The binder covers a patch of its target where helices, strands and loops meet, a surface that mixes aromatic and aliphatic side chains with amides, acids and exposed backbone. The target is a Bacteroidota protein annotated as an ABC transporter ATPase, possibly just one domain of it, and the binder is a nanobody. Nothing here has been made or tested: all structures and binding outcomes are predictions.

Target sequence: MYVAFENISPSARVWVYQTERLLSSDETAFVGQYLQQQIEQWAAHGAPLLGAFQIIQNRFIIVAADEQQNAASGCSIDASGRWFKELGQHLNISFFDRSIAYFKGDTIETVEMLKIRGLVTSGEITPETPIVNTLVATVAEFQEKWTLPAGESWMARYFKQLV

Starting nanobody: QVQLVETGGGLVQAGGSLRLSCAASGRPIFVFTTAWFRQAPGTEREFVALIDVDGNIKYADSVKGRFVISRDNDKNMAYLQMNSLKSEDTAIYYCGATNFIFTSGSAPAKDIAYWGQGTQVTVSS

The two are predicted to dock like this:
Amino acid sequence: MYVAFENISPSARVWVYQTERLLSSDETAFVGQYLQQQIEQWAAHGAPLLGAFQIIQNRFIIVAADEQQNAASGCSIDASGRWFKELGQHLNISFFDRSIAYFKGDTIETVEMLKIRGLVTSGEITPETPIVNTLVATVAEFQEKWTLPAGESWMARYFKQLV
Amino acid sequence: QVQLVETGGGLVQAGGSLRLSCAASGRPIFVFTTAWFRQAPGTEREFVALIDVDGNIKYADSVKGRFVISRDNDKNMAYLQMNSLKSEDTAIYYCGATNFIFTSGSAPAKDIAYWGQGTQVTVSS
């Protein structure tokens, strides 16, 4: 059952999907319409599951499920993964990109894990550089920690070597 | 930790203009949805305008065509240009920030994560 994101519990579980390229405006609208239809029919153990989503910066899709109404199951999580496989085939894009996203100025750039140190060394990533935290697991975490300064995140270890 | 500080409030005659400013510190303003709310005496805080991380802008119906929200990422500032002011616009104006995207025409105050202290706008008739 689809609800607006502001109507889902802060304790609701979230999953983050990341595209390998920016979605166009038309692609973003298509993804939103498709997800609303899928979430409307979303159920766990034969009972409706409350669900919501947000699409941010034409690249990140946050899917939320309210486990307090119906426990999200492996089947429910597999269902959302299948939605993004189907979307990916239709749009010719992966929704399972694992690159690290950071802000270069006010635009988002991505980098593979193995190349992060080069960007720290060059000064492109500093402790103050905002990064996108795709590891948020609840709506409350998303609200508070969607972006973090790199120095206040899991990336903090890259800056201790400079001291 | 995010701090928001509003400035630019004051006394203005009806039909006049003011520009409110919201200075952000701790984090860049461009990582948030930035919103303006206002509260008149004896009322609840009401939505005025927002600009999200994707640049989408929404206005309350009562201010459409008169108010313009903007931001300056280099200065870490958001602005509310208020034109054709009416006595009904008299309120304390608050700057707020959140990670949420709102697809409806407004944002609930409960979904704002960070608030400024507010600035008084008084419109005399």
């Amino acid at each position: 059952m689809y609800v607006a994101f502001e109507n889902i519990s802060p304790s609701a579980r979230v999953w983050v999907y990341q595209t390998e390229r920016l979605l166009s405006s038309d692609e973003t609208a298509f993804v939103g319409q498709y997800l609303q239809q899928q979430i409307e029919q979303w159920a766990a153990h034969g009972a409706p599951l409350l669900g919501a989503f947000q699409i941010i910066q034409n690249r990140f899709i946050i899917v939320a499920a309210d486990e307090q109404q119906n426990a999200a199951s492996g089947c429910s999580i597999d269902a959302s993964g299948r939605w993004f496989k189907e979307l990916g085939q239709h749009l010719n894009i992966s929704f399972f990109d694992r690159s690290i996203a950071y802000f270069k100025g006010d635009t988002i750039e991505t980098v593979e894990m193995l190349k992060i140190r080069g960007l720290v060394t060059s000064g492109e990533i500093t402790p103050e550089t905002p990064i996108v935290n795709t590891l948020v697991a609840t709506v409350a975490e998303f609200q508070e920690k969607w972006t973090l300064p790199a120095g206040e995140s899991w990336m903090a270890r890259y800056f201790k070597q400079l001291v | 930790q995010v701090q928001l500080v509003e400035t630019g409030g004051g006394l203005v005659q009806a039909g006049g203009s003011l520009r409110l400013s919201c200075a952000a510190s701790g984090r860049p303003i461009f990582v948030f949805t930035t919103a303006w709310f206002r509260q008149a005496p004896g009322t609840e805080r009401e939505f005025v305008a927002l600009i999200d991380v994707d640049g989408n802008i929404k206005y309350a119906d009562s201010v459409k065509g008169r108010f313009v929200i903007s931001r300056d990422n280099d200065k870490n500032m958001a602005y509310l240009q208020m034109n054709s002011l009416k006595s009904e616009d008299t309120a304390i104006y608050y700057c707020g920030a959140t990670n949420f995207i709102f697809t409806s025409g407004s944002a609930p105050a409960k979904d704002i994560a960070y608030w400024g202290q507010g600035t008084q706008v008084t419109v005399s008739s």

Numbering runs sequentially along each chain, not by an antibody scheme. Initially, the binder's CDR1 loop lies against target F103, G105, D106, P130 and T147, and CDR2 meets target Q57. CDR3 reaches the target's helical F5, E6, V139, F142 and Q143, along with Q54, I56 and W146. Each step makes substitutions in the parent, the best binder so far.

Step 1. Is the variant with D54R, T98L and S104V predicted to improve on the parent?

Result: No, it is a large step backward. In the parent, CDR2 residue D54 rests against target Q57 and hydrogen-bonds to its backbone, while T98 and S104 in CDR3 only graze target Q143 and E6. The variant cannot be placed reliably on the target. A long, positive arginine may be a poor replacement for the short aspartate, but any of the three changes could be responsible.

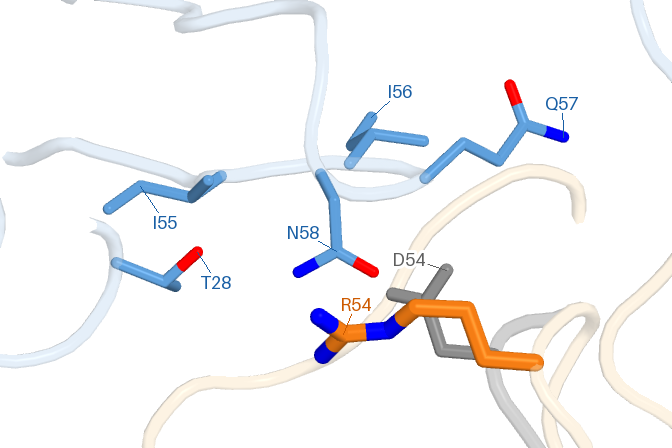
D54R near target I56, Q57 and N58, with the old side chain in gray, the new one in orange and target residues in blue. Here and below, any dashes link polar atoms that lie close in one sampled model; some don't hold up in repeat predictions, and the text doesn't count them.

Step 2. Is N99G a predicted upgrade?

Result: No, a downgrade. N99 in CDR3 hydrogen-bonds to the backbone of target F142 and Q143 and lies against Q143 and W146. Glycine manages only a backbone-to-backbone bond with Q143. New contacts elsewhere do not compensate, suggesting that the asparagine side chain helps fasten the loop to this helix.

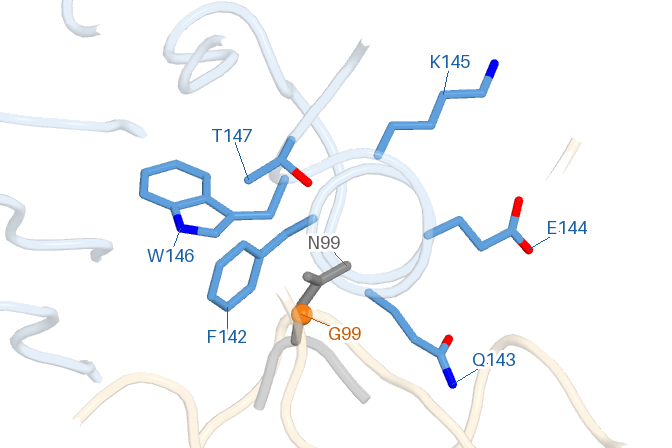
N99G beside target F142, Q143 and W146.

Step 3. Does P108A compromise predicted recognition of the target?

Result: No, recognition is essentially unaffected, and the parent stays. This CDR3 proline only brushes target E6, and alanine makes no lasting contact. Binder I101 and F102 pick up packing on target Q54 and E6, so the loop seems able to manage without the ring.

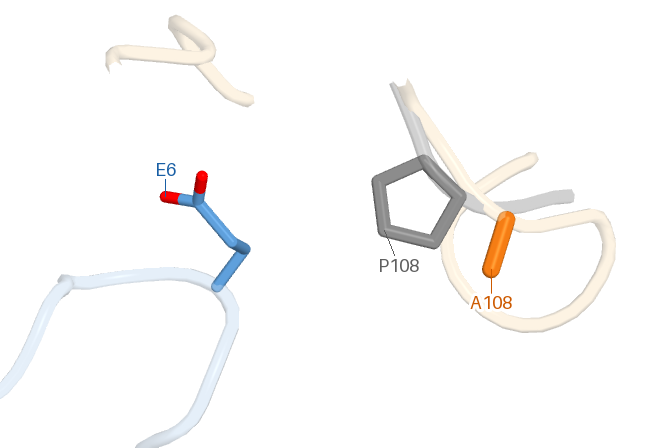
P108A near target E6.

Step 4. Imagine a binder that differs from the parent only by V31L. How would its predicted affinity compare?

Result: It is higher, and V31L is carried forward. In CDR1, both valine and leucine sit against target F103, P130 and T147. The longer leucine probably fills this largely nonpolar site better. Binder P28 loses its packing on target P130, while F102 gains packing on target E6 and S104 a hydrogen bond to it.

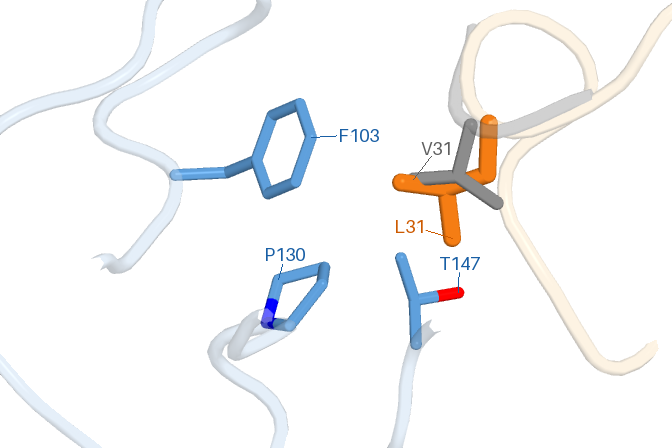
V31L against target F103, P130 and T147.

Step 5. Is the D111N variant predicted to improve on the parent?

Result: Yes, and it becomes the new parent. Either residue at this CDR3 position lies against target E6 and hydrogen-bonds through its backbone to target Q143. Asparagine keeps the shape but drops the negative charge, which plausibly relieves repulsion from E6. Nearby, binder F100 trades target V139 for E6, N99 gains packing on target F142, and K110 loses its bond to the E6 backbone.

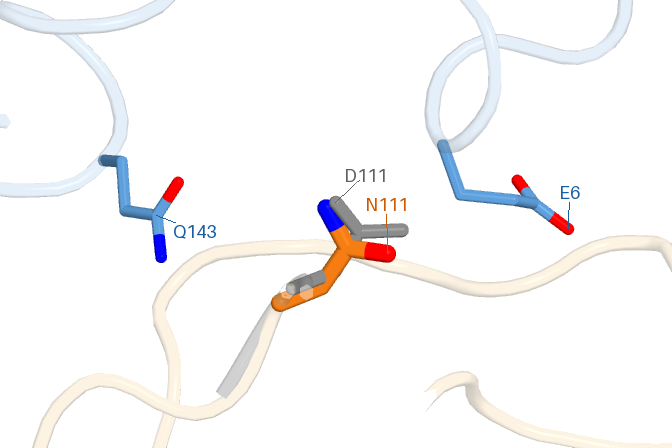
D111N beside target E6 and Q143.

Step 6. Is F30Y a predicted upgrade?

Result: No, more of a sidegrade, and it is not kept here. Both rings at this CDR1 position rest on target F103, G105 and D106. Tyrosine adds a hydrogen bond to the G105 backbone, but that bond may do little more than replace those the partners would make with water.

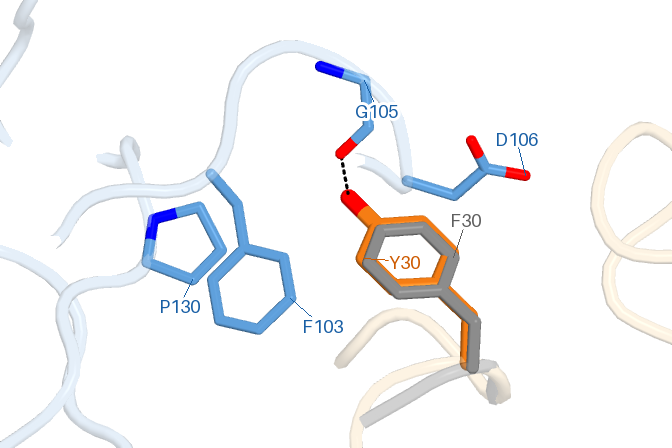
F30Y against target F103, G105 and D106.

Step 7. Does L31W compromise predicted recognition?

Result: Yes, severely. Tryptophan touches the same target residues as leucine: F103, P130 and T147. However, binder R27 loses a hydrogen bond to target T147 and forms a salt bridge with target E152. The bulky indole may disturb how CDR1 sits, implying that the site has room for leucine but not for much more.

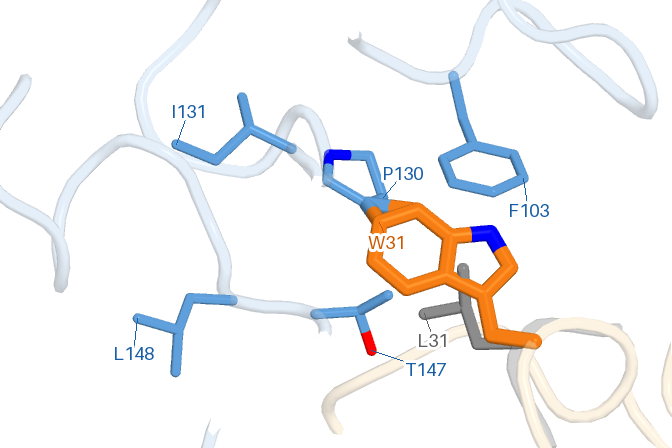
L31W against target F103, P130 and T147.

Step 8. Suppose only T103S is introduced. How would predicted affinity compare?

Result: It is comparable, so the parent stays. Binder T103 in CDR3 has no consistent contact with the target, and serine merely skims target E6. Removing a methyl group at the fringe of the interface apparently matters little.

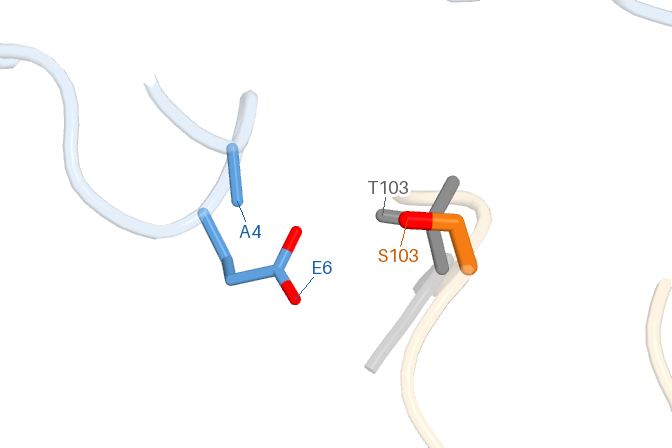
T103S near target A4 and E6.

Step 9. Is the R27E variant predicted to improve on the parent?

Result: No, it falls far behind. R27 in CDR1 hydrogen-bonds to both the backbone and side chain of target T147 and lies along P149. Glutamate hardly reaches either residue, and small gains elsewhere do not make up for it. It is shorter, cannot donate hydrogen bonds from its side chain, and may be repelled by target acids such as E152.

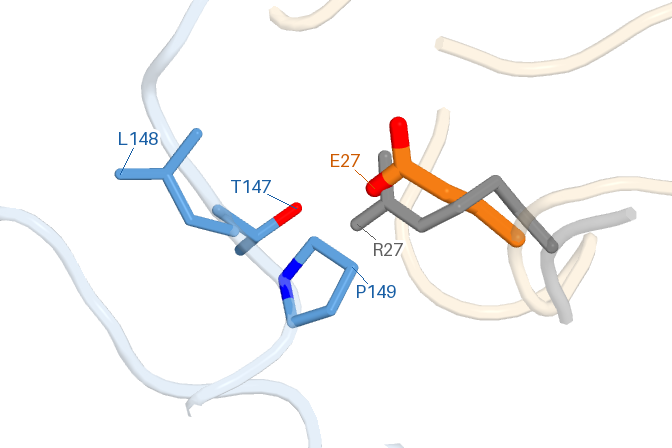
R27E beside target T147, L148 and P149.

Step 10. Is S104N a predicted upgrade?

Result: No, the two are about level, and serine stays. Both residues hydrogen-bond from CDR3 to target E6, so a hydroxyl and an amide seem to serve equally well as donors to this acid.

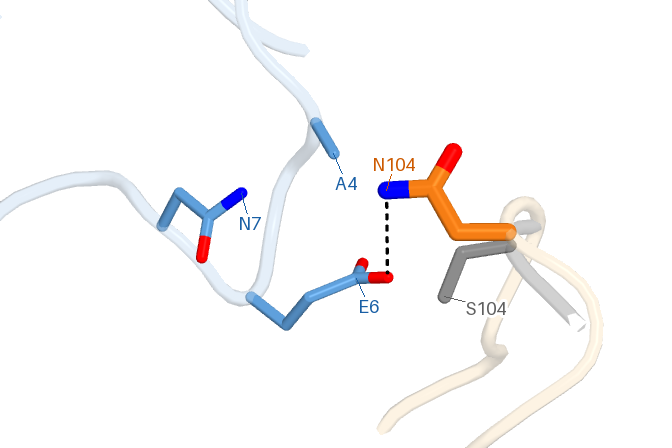
S104N near target A4, E6 and N7.

Step 11. Does F100P compromise predicted recognition?

Result: Yes, badly. F100 in CDR3 nestles among target F5, E6, F142 and Q143, and proline retains only the last two. Neighboring N99 also loses its hydrogen bond and packing with target F142. The likely costs are an emptied aromatic site and a backbone constrained by proline.

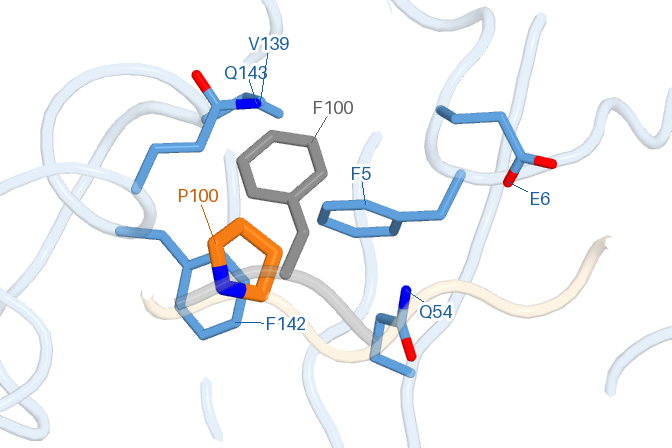
F100P among target F5, E6, F142 and Q143.

Step 12. Imagine the parent with D54S, F100H and P108G. How would predicted affinity compare?

Result: It is much lower. S54 gives up the aspartate's hold on target Q57, H100 keeps target F5 and Q143 but loses E6 and F142, and G108 loses the packing that proline now makes on E6. Binder N73, in the framework, also loses its bond to target D106. A smaller, more polar ring at 100 may be costly, but the three effects cannot be separated.

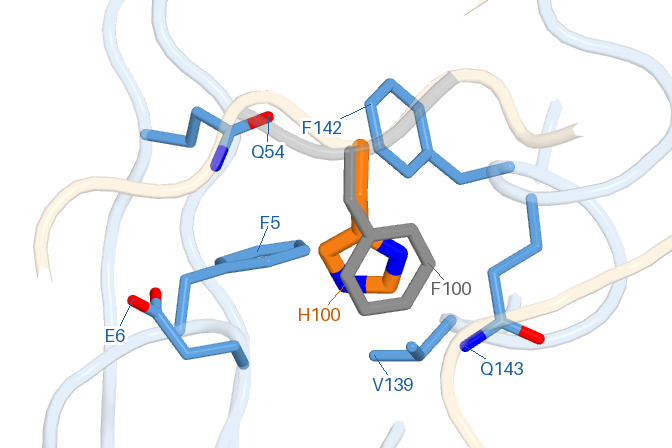
F100H among target F5, E6, F142 and Q143.

Step 13. Is the variant with N99G, F102N and Y114N predicted to improve on the parent?

Result: No, it is a long way behind. In CDR3, G99 loses the bonds to the backbone of target F142 and Q143, N102 no longer packs on target E6, and N114 loses a faint contact with target E144. N99G was already unfavorable alone, and removing two aromatic rings may add to the damage.

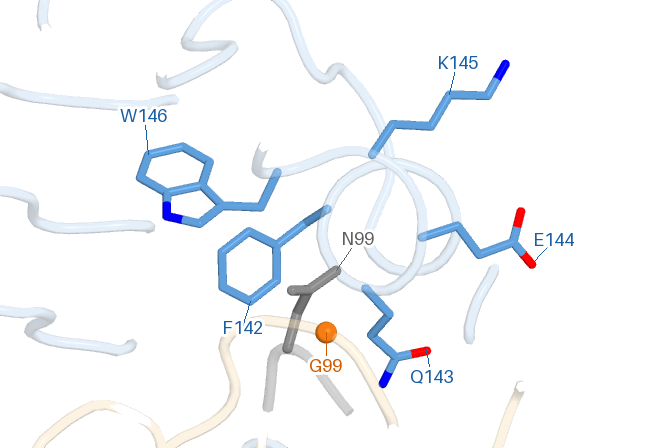
N99G near target F142, Q143 and W146.

Step 14. Is the combination of F30Y, T34I and A113L a predicted upgrade?

Result: Yes, and all three are carried forward. Y30 again bonds to the backbone of target G105. Position 34 in CDR1 makes no sustained target contact before or after. In CDR3, A113 only grazes target Q143, whereas leucine packs against E144, probably along its nonpolar stem. Since F30Y alone was neutral, the gain may come from this packing, from an internal effect of I34, or from the combination.

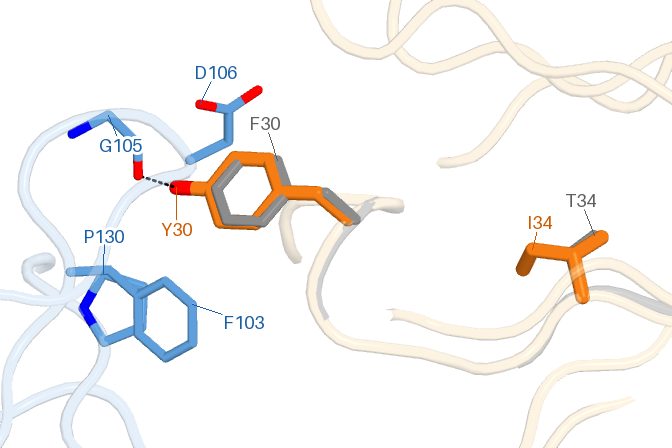
F30Y and T34I, shown with target F103, G105, D106 and P130.

Step 15. Do R27Q, P28E and N111I together compromise predicted recognition?

Result: Yes, drastically. In the parent, R27 bonds to target T147, P28 brushes target P130, and N111 engages target E6 and Q143. No dependable binding arrangement emerges for the variant. Losing the arginine is a plausible cause given step 9, though the other substitutions may contribute.

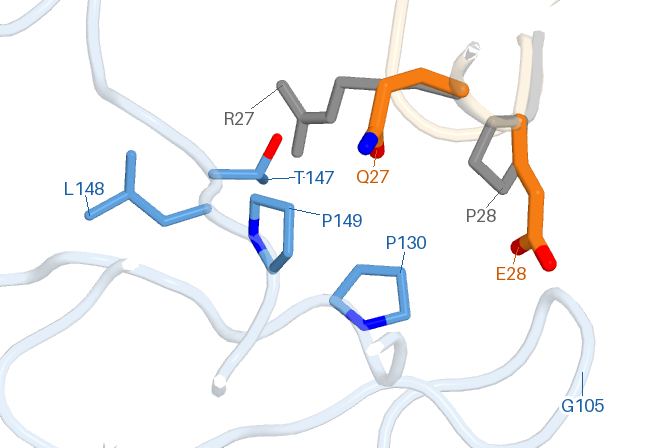
R27Q and P28E near target P130, T147 and P149, with the variant overlaid on the earlier design's pose.

Step 16. Picture the parent with Y30R, L31M and K110N. How would predicted affinity compare?

Result: It is far lower. R30 forms a salt bridge with target D106 but gives up the tyrosine's packing on F103 and its bond to G105. M31 keeps the leucine's partners, and N110 in CDR3 retains only a light touch on target Q143. An exposed salt bridge may be a poor trade for aromatic packing, although no single substitution can be blamed.

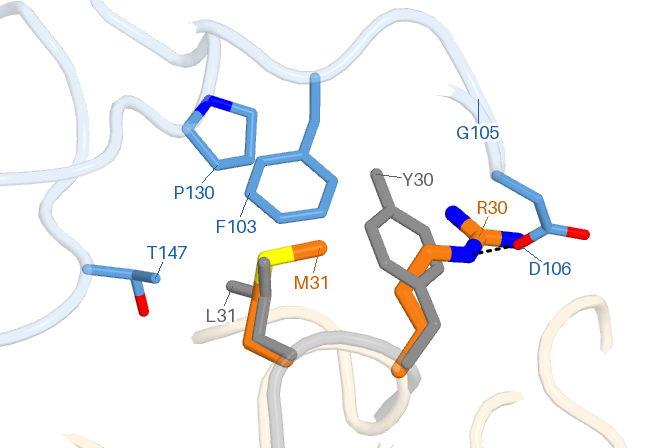
Y30R and L31M beside target F103, G105, D106, P130 and T147.

Step 17. Is the K110I variant predicted to improve on the parent?

Result: No, it is a step backward. Lysine only skims target E6 and Q143, and isoleucine only Q143, so direct contacts explain little. A positive charge near E6 may help even without a close pairing.

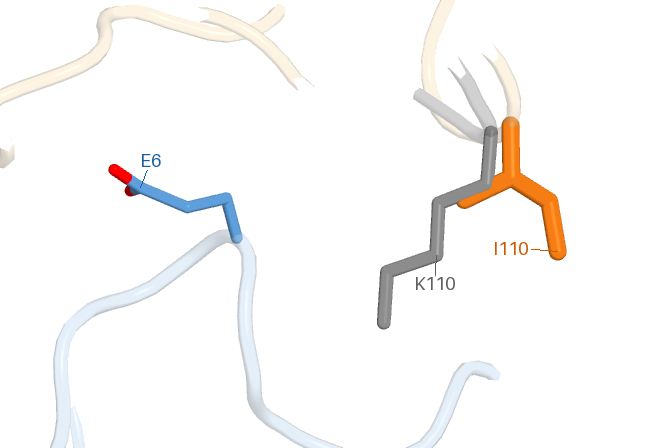
K110I near target E6.

Step 18. Is the combination of D54T, P108I and L113V a predicted upgrade?

Result: No, a large downgrade. T54 loses the hydrogen bond to target Q57, I108 loses contact with target E6, and V113 packs on target Q143 instead of E144. Binder N111 also loses its bond to Q143. Every variant replacing D54 has fared badly, but each has carried other substitutions too.

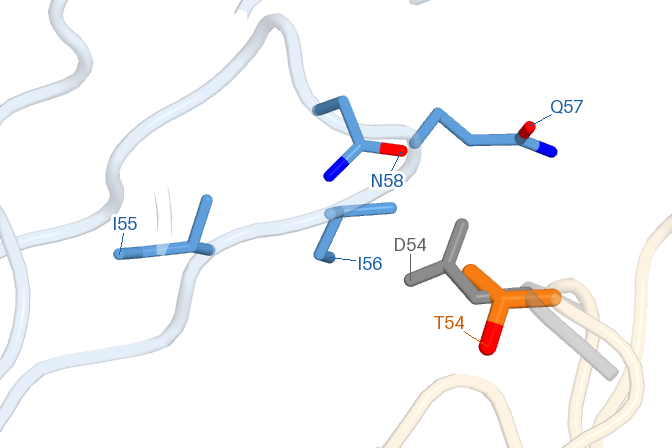
D54T near target I56, Q57 and N58.

The best design is the one from step 14, carrying F30Y, V31L, T34I, D111N and A113L. It is predicted to bind far better than the starting nanobody, and its modelled interface is confident.

Final nanobody: QVQLVETGGGLVQAGGSLRLSCAASGRPIYLFTIAWFRQAPGTEREFVALIDVDGNIKYADSVKGRFVISRDNDKNMAYLQMNSLKSEDTAIYYCGATNFIFTSGSAPAKNILYWGQGTQVTVSS

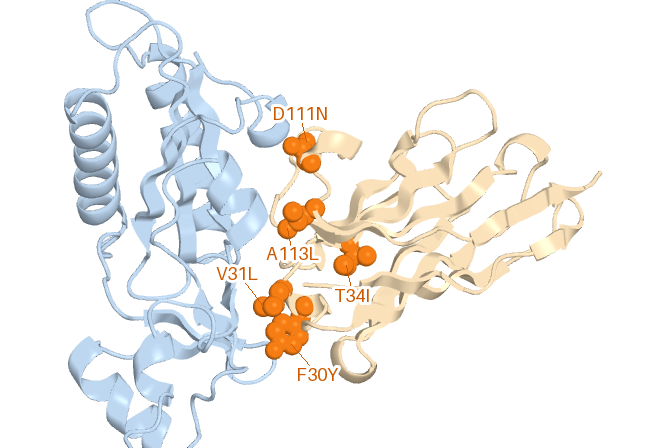
The final complex, with the target in pale blue, the binder in pale orange and side chains that differ from the start as orange spheres.

For this target, the predictions favor a CDR1 with arginine at 27 bonding to target T147, phenylalanine or tyrosine at 30 over target F103, and leucine at 31 against target F103 and P130. In CDR3 they favor asparagine at 99 to bond to the backbone of target F142 and Q143, and phenylalanine at 100 between target F5 and F142. Near target E6, they prefer neutral asparagine at 111, lysine at 110, and serine or asparagine at 104. Aspartate at 54 against target Q57 and leucine at 113 against target E144 look worth keeping, though neither is tested in isolation. Binder positions 103 and 108 tolerate the small changes tried singly.

The predictions disfavor an acid at 27 or 111, tryptophan at 31, glycine at 99, proline at 100 and isoleucine at 110. They reward a good fit and compatible charge more consistently than an added hydrogen bond or salt bridge.